# Designing a nanobody against a bacterial peptidase-domain protein

The target is a bacterial peptidase S24/S26A/S26B/S26C domain-containing protein.

Target sequence: MRVNYSYFIKNIINNKDITVFSDENTTSMNPFIVGKVKLIVSNCRMSDLKIGDICVIIFDTGELVCHRIIFCSENQIVTKGDNGLHYDWATYKKDLVGKVKKIFYDSYYLDMENSRNCLLNIIMVVLSKLKITKKQYINLYQKIKNNIIFFLQKIITKLYKKSLIN

Starting nanobody, numbered sequentially along the chain: QVQLQESGGGLVQAGGSLRLSCAAAGRITDTYVFGWFRQAPGKEREFVGTMNLESGSTYYADSVKGRFIISRDNAKNTVYLQMNSLKPEDTAVYYCAATNGLLRLRRNKVYWGQGTQVTVSS

Every structure, gain and loss described here is a computational estimate, not a measurement.

## Trial 1

Problem: Nanobody T50 (CDR2) hydrogen-bonds to target N11. In CDR3, G101 grazes target I12, and L105 nestles among target V20, L39 and L64–C66. Is T50Q/G101E/L105A predicted to bind more strongly or weakly than the starting design?

Solution: Far more weakly, with no reliable binding arrangement. Alanine probably leaves L105's hydrophobic site underfilled, though the other mutations may contribute.

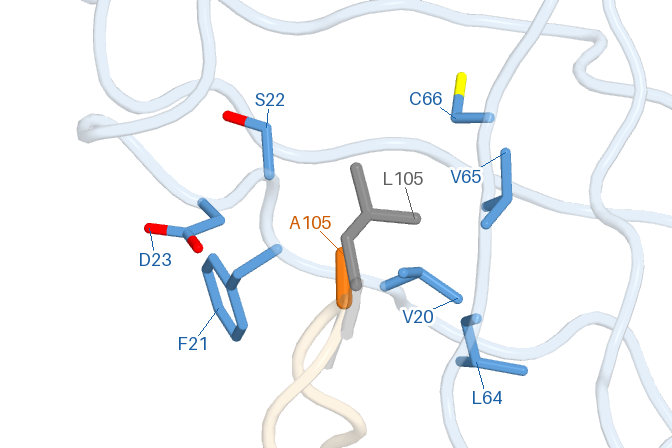
L105A beside target V20, F21 and L64–C66, with the old side chain gray, the new one orange and target residues blue. Only one of the repeated predictions is pictured each time, with dashes for its possible hydrogen bonds; some don't hold up in repeat predictions, and the text doesn't count them.

## Trial 2

Problem: Nanobody L103 (CDR3) rests against target I12, V20 and L64. Is T50N/G101W/L103V, which also revisits positions 50 and 101, a predicted upgrade?

Solution: No, a large downgrade, leaving the complex uncertain. Tryptophan may crowd the loop, or shorter valine may lose contact.

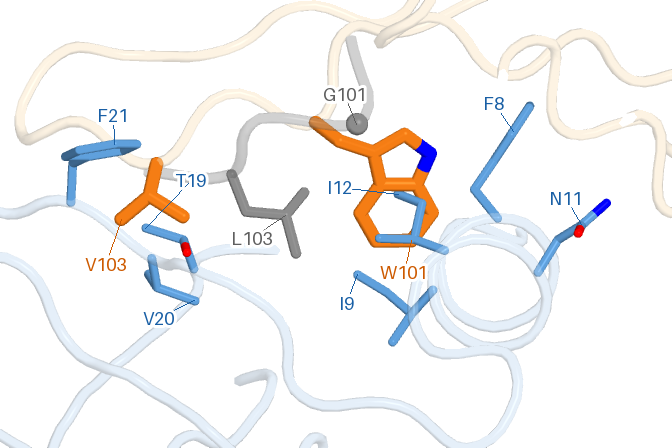
L103V/G101W, laid onto the earlier pose, near target I12, V20 and F21.

## Trial 3

Problem: Nanobody Y59 (CDR2) touches target K10 and N11 and hydrogen-bonds to N14, while T99 (CDR3) meets target F8. Does Y59L/T99I raise, lower or preserve predicted binding?

Solution: It raises it, and both mutations are carried forward. L59 keeps the K10 and N11 contacts without the hydrogen bond. I99 still meets F8, and a nonpolar side chain plausibly suits that ring better, though neither mutation is tested alone.

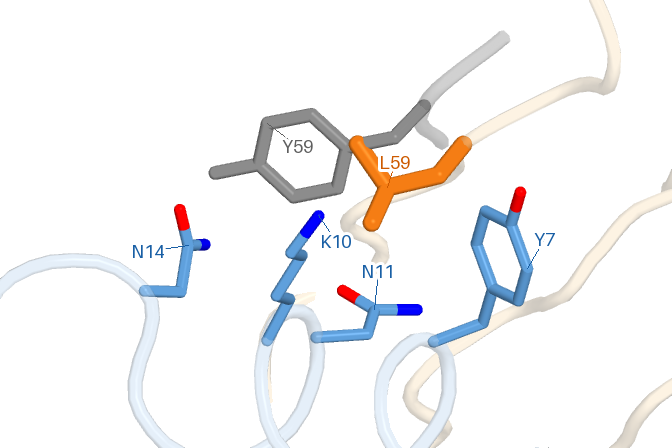
Y59L beside target Y7, K10, N11 and N14.

## Trial 4

Problem: Nanobody V33 (CDR1) touches target F8 and I12, and L102 (CDR3) leans on target F21. In which direction does V33I/L102Y push predicted binding?

Solution: Downward from the best design so far. Y102 retains F21, but I33 loses F8, and nanobody T50, N52 and S57 lose contacts with target N11. Extra bulk may displace the helix carrying these target residues.

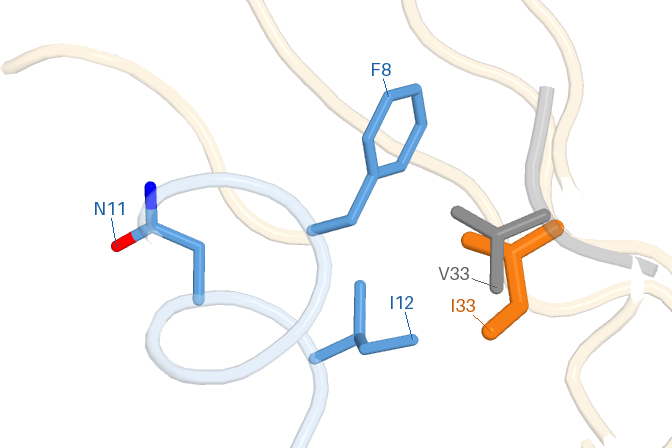
V33I beside target F8, N11 and I12.

## Trial 5

Problem: Nanobody T58 (CDR2) skims target N11, while L103 now contacts target I9, I12, V20 and L64. Is T58G/L103G a stronger or weaker predicted binder than the best design so far?

Solution: Much weaker, with no dependable placement. Glycine removes the side chain bridging the target's helix and strands, a likely cost.

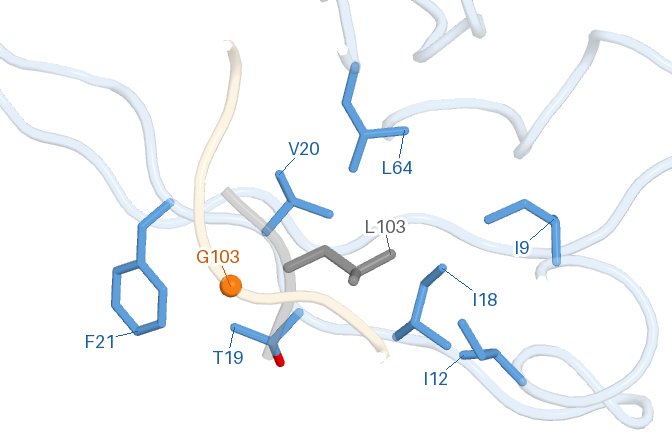
L103G beside target I9, I12, V20 and L64.

## Trial 6

Problem: Nanobody G35 (CDR1) and S55 (CDR2) lightly brush target F8 and N14, respectively, and L102 covers target F21. Is G35R/S55T/L102G a predicted upgrade?

Solution: No, a steep downgrade, without a trustworthy complex. Arginine may not fit beside F8, and G102 has no side chain to cover F21.

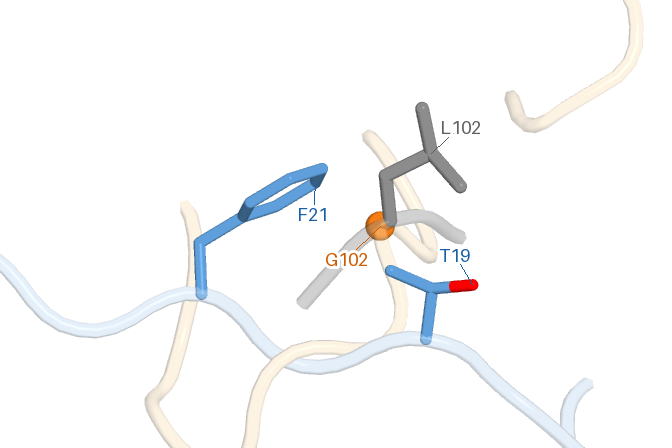
L102G, laid onto the earlier pose, near target T19 and F21.

## Trial 7

Problem: Nanobody S57 (CDR2) hydrogen-bonds to target N11, G101 grazes target I12 and T19, and L103 sits by target V20. Does S57I/G101D/L103Y raise, lower or preserve predicted binding?

Solution: It lowers it. I57 keeps only a backbone hydrogen bond, D101 just brushes T19, and Y103 trades target I9 for I18. Losing serine's hydroxyl or accommodating the ring may outweigh a new salt bridge from nanobody R107 to target D23.

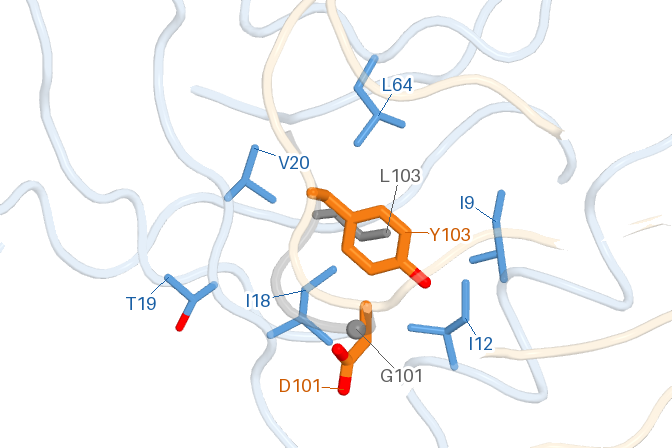
L103Y/G101D near target I9, I12, I18, T19 and V20.

## Trial 8

Problem: Nanobody V33 touches target F8 and I12, S57 bonds to target N11, and L103's contacts include target L64. In which direction does V33Y/S57Y/L103I push predicted binding?

Solution: Downward. Y33 keeps its partners, I103 loses L64, and Y57 swaps its N11 bonds for contact with target N15. Nanobody N52 also loses its N11 bond, suggesting that the tyrosines disturb this polar patch.

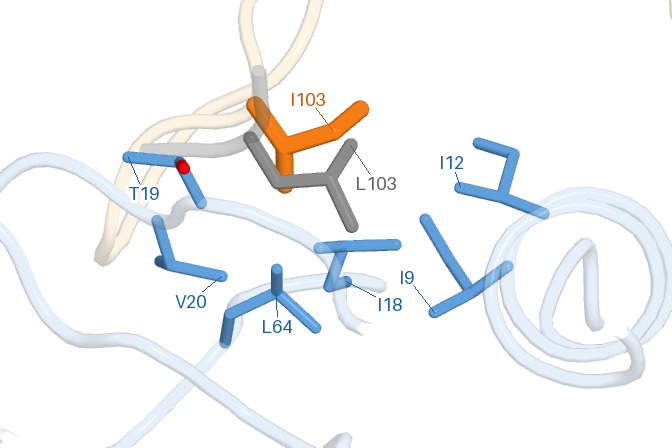
L103I beside target I9, I12, V20 and L64.

## Trial 9

Problem: Nanobody G35 lies near target F8, N52 (CDR2) bonds to target N11's backbone, and L105 occupies the site around target V20 and L64. Is G35V/N52S/L105S predicted to bind more strongly or weakly than the best design so far?

Solution: Far more weakly, with no convincing arrangement. Small, polar serine seems ill-suited to L105's site, and position 35 may again lack room.

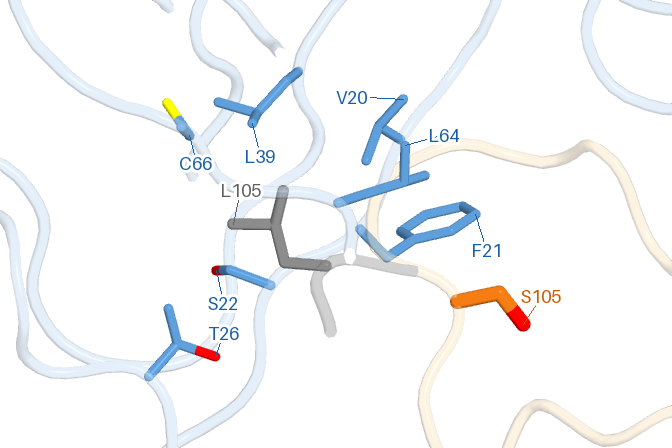
L105S, laid onto the earlier pose, near target V20, L39, L64 and C66.

## Trial 10

Problem: Nanobody T58 skims target N11, A97 (CDR3) grazes target F8, and L102 rests on target F21. Is T58S/A97P/L102F a predicted upgrade?

Solution: No, a downgrade. P97 meets F8 more fully and F102 retains F21, but S58 has no lasting contact. Nanobody N52 and S57 each lose a hydrogen bond to N11, a possible cost.

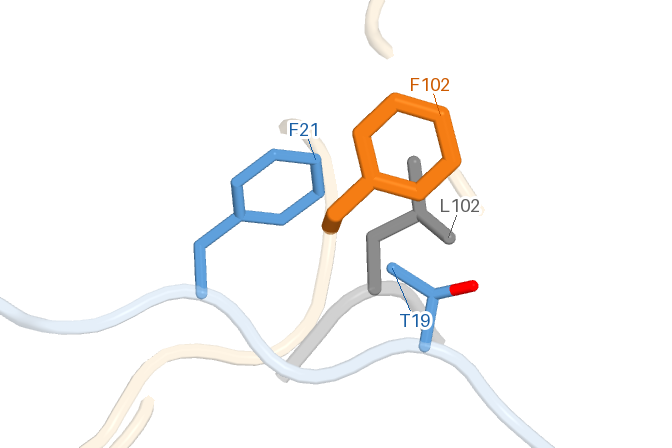
L102F beside target T19 and F21.

## Trial 11

Problem: In the nanobody's CDR3, L103 touches target I9, I12, V20 and L64, R107 brushes target T61 and E63, and V110 meets target Y5. Does L103I/R107S/V110I raise, lower or preserve predicted binding?

Solution: It raises it, and all three are kept. I103 holds I12 and V20, S107 makes no lasting contact, and I110 reaches both Y5 and target F8. Nanobody T50 gains a hydrogen bond to target N11, while N52 and S57 each lose one. Fuller coverage of F8 may help, but no mutation is isolated.

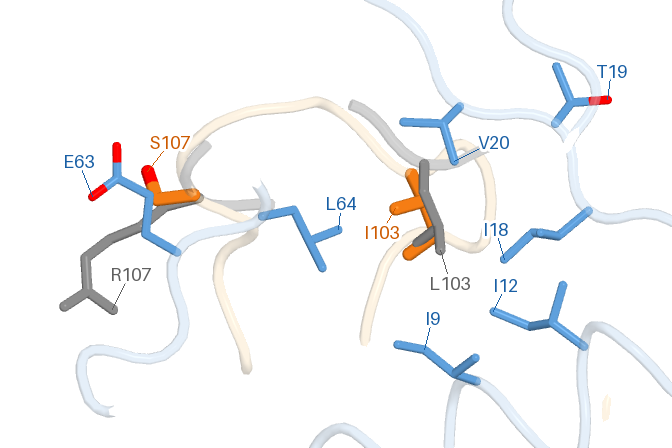
L103I/R107S near target I12, V20, E63 and L64.

## Trial 12

Problem: Nanobody N52 bonds to target N11, L102 covers target F21, and R106 (CDR3) pairs backbones with target L64. In which direction does N52D/L102E/R106G push predicted binding?

Solution: Downward. D52 only grazes target N11, I12 and K16, although nanobody E54 gains a salt bridge to K16. G106 keeps L64 and adds a bond to target Y5. E102 still touches F21, and placing a charge against that ring may be costly.

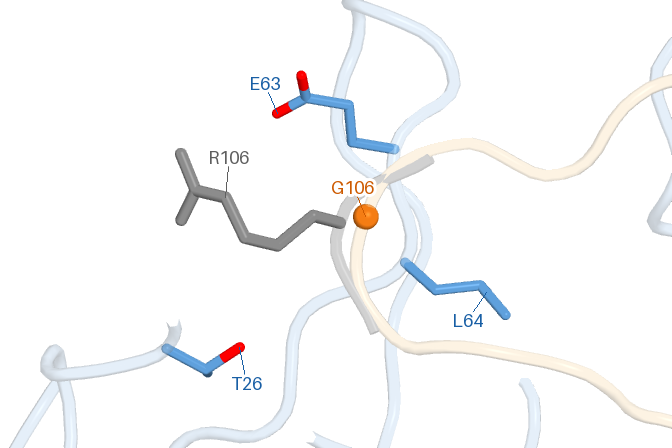
R106G near target T26, E63 and L64.

## Trial 13

Problem: Nanobody T50 touches target F8 and bonds to N11, I103 contacts target I12 and V20, and R106 pairs with target L64. Is T50K/I103F/R106N a stronger or weaker predicted binder than the best design so far?

Solution: Much weaker, and the nanobody shifts. N106 keeps its pairing, but K50 loses F8 and N11, and F103 leaves I12 for target I9, I18 and L64. Both larger side chains may fit poorly.

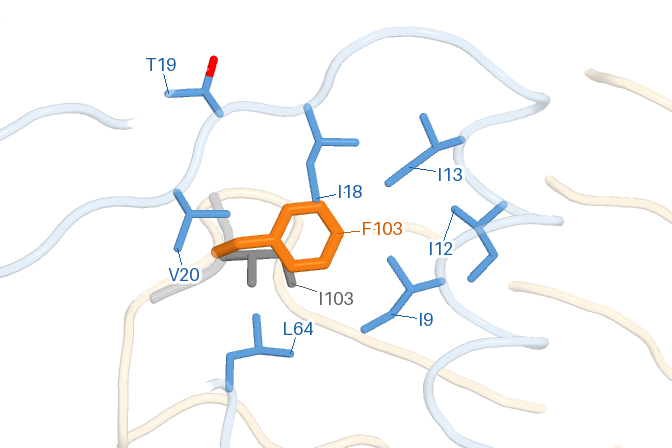
I103F beside target I9, I12, I18, V20 and L64.

## Trial 14

Problem: Nanobody L105's neighbors include target V20 and L39, and I110 covers target Y5 and F8. Is L105Y/I110Q a predicted upgrade?

Solution: No, a large downgrade. Y105 gains target T26 and a bond to C66's backbone but loses V20 and L39, while Q110 loses F8. New polar bonding apparently cannot replace this hydrophobic contact.

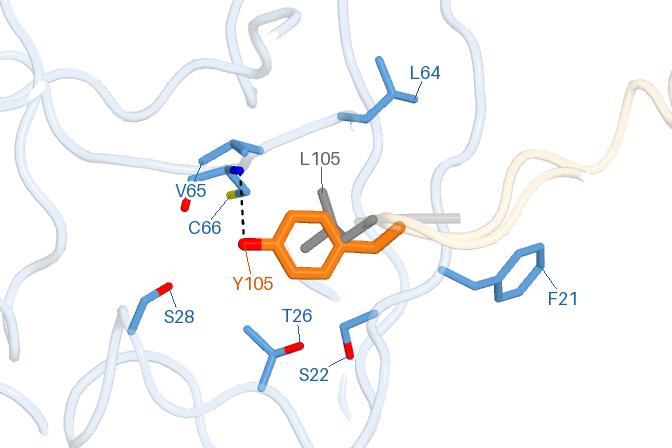
L105Y beside target S22, T26 and L64–C66.

## Trial 15

Problem: Nanobody F34 (CDR1) grazes target F8, S57 now only brushes target N11 and N14, and I103 touches target I12 and V20. Does F34I/S57T/I103Y raise, lower or preserve predicted binding?

Solution: It lowers it sharply. I34 still grazes F8, T57 meets target I13, and Y103 loses I12 while bonding to target I9's backbone. The ring may fit poorly again, or replacing F34 may unsettle the nanobody's core.

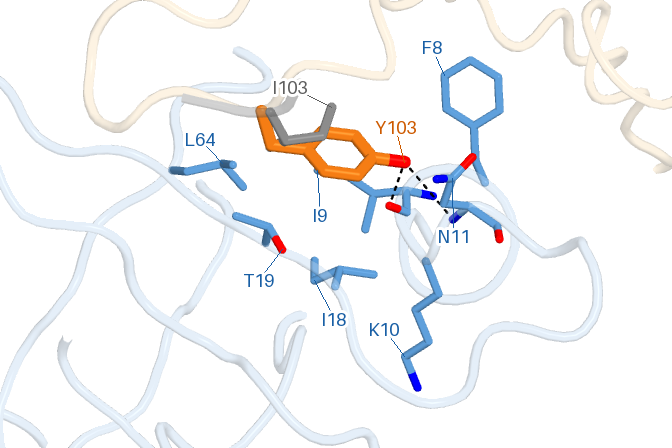
I103Y near target I9, I18 and L64.

## Trial 16

Problem: Nanobody N52 bonds to target N11, S55 has no lasting contact, and R106 pairs with target L64. In which direction does N52D/S55D/R106G push predicted binding?

Solution: Strongly upward, and all three are kept. Nanobody D52, E54 and D55 form salt bridges with target K16, S57 bonds to target N11 and N15, and G106 adds target Y5. Trial 12 shares N52D/R106G, so the difference lies in adding D55, retaining L102, or both. The acidic cluster plausibly complements the lysine's positive charge.

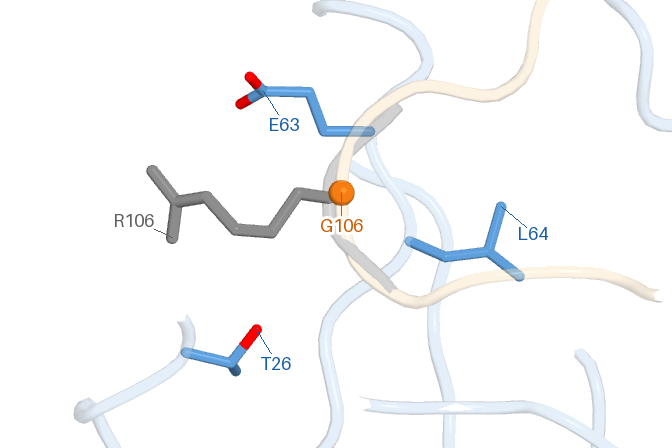
R106G near target T26, E63 and L64.

## What the predictions favor

The overall best design carries N52D/S55D/Y59L/T99I/L103I/R106G/R107S/V110I. It is predicted to bind far better than the start, with a confidently modelled interface.

Final nanobody: QVQLQESGGGLVQAGGSLRLSCAAAGRITDTYVFGWFRQAPGKEREFVGTMDLEDGSTLYADSVKGRFIISRDNAKNTVYLQMNSLKPEDTAVYYCAAINGLIRLGSNKIYWGQGTQVTVSS

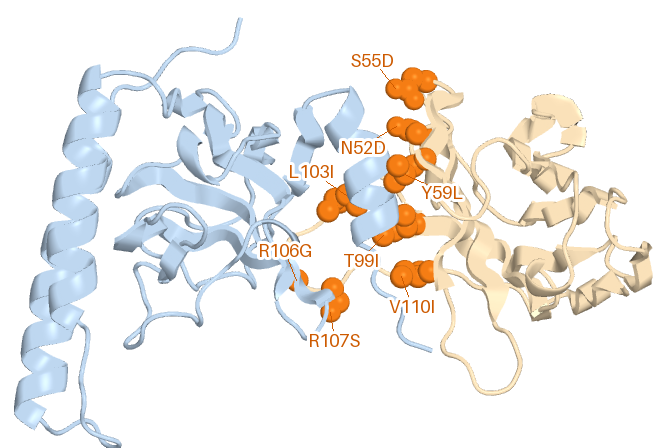
The final complex, with the target pale blue, the nanobody pale orange and mutated side chains as orange spheres.

Because mutations came in groups, individual preferences are inferences. Along the target's strands, the predictions favor medium-sized aliphatic side chains on CDR3: L102 against target F21, I103 by target I9, I18 and V20, and L105 among target V20, L39 and L64–C66. Backbone hydrogen bonds to target F21 and L64 hold this loop in place.

Around the target's helix, they favor nonpolar V33, I99 and I110 near target Y5, F8 and I12, small hydroxyl-bearing T50 and S57 for target N11, and acidic CDR2 residues facing target K16.

They discourage replacing nanobody L105, putting rings or smaller residues at 103, and adding bulk at 33, 35, 50, 57 or 101. Every variant that replaces L102 also fares worse.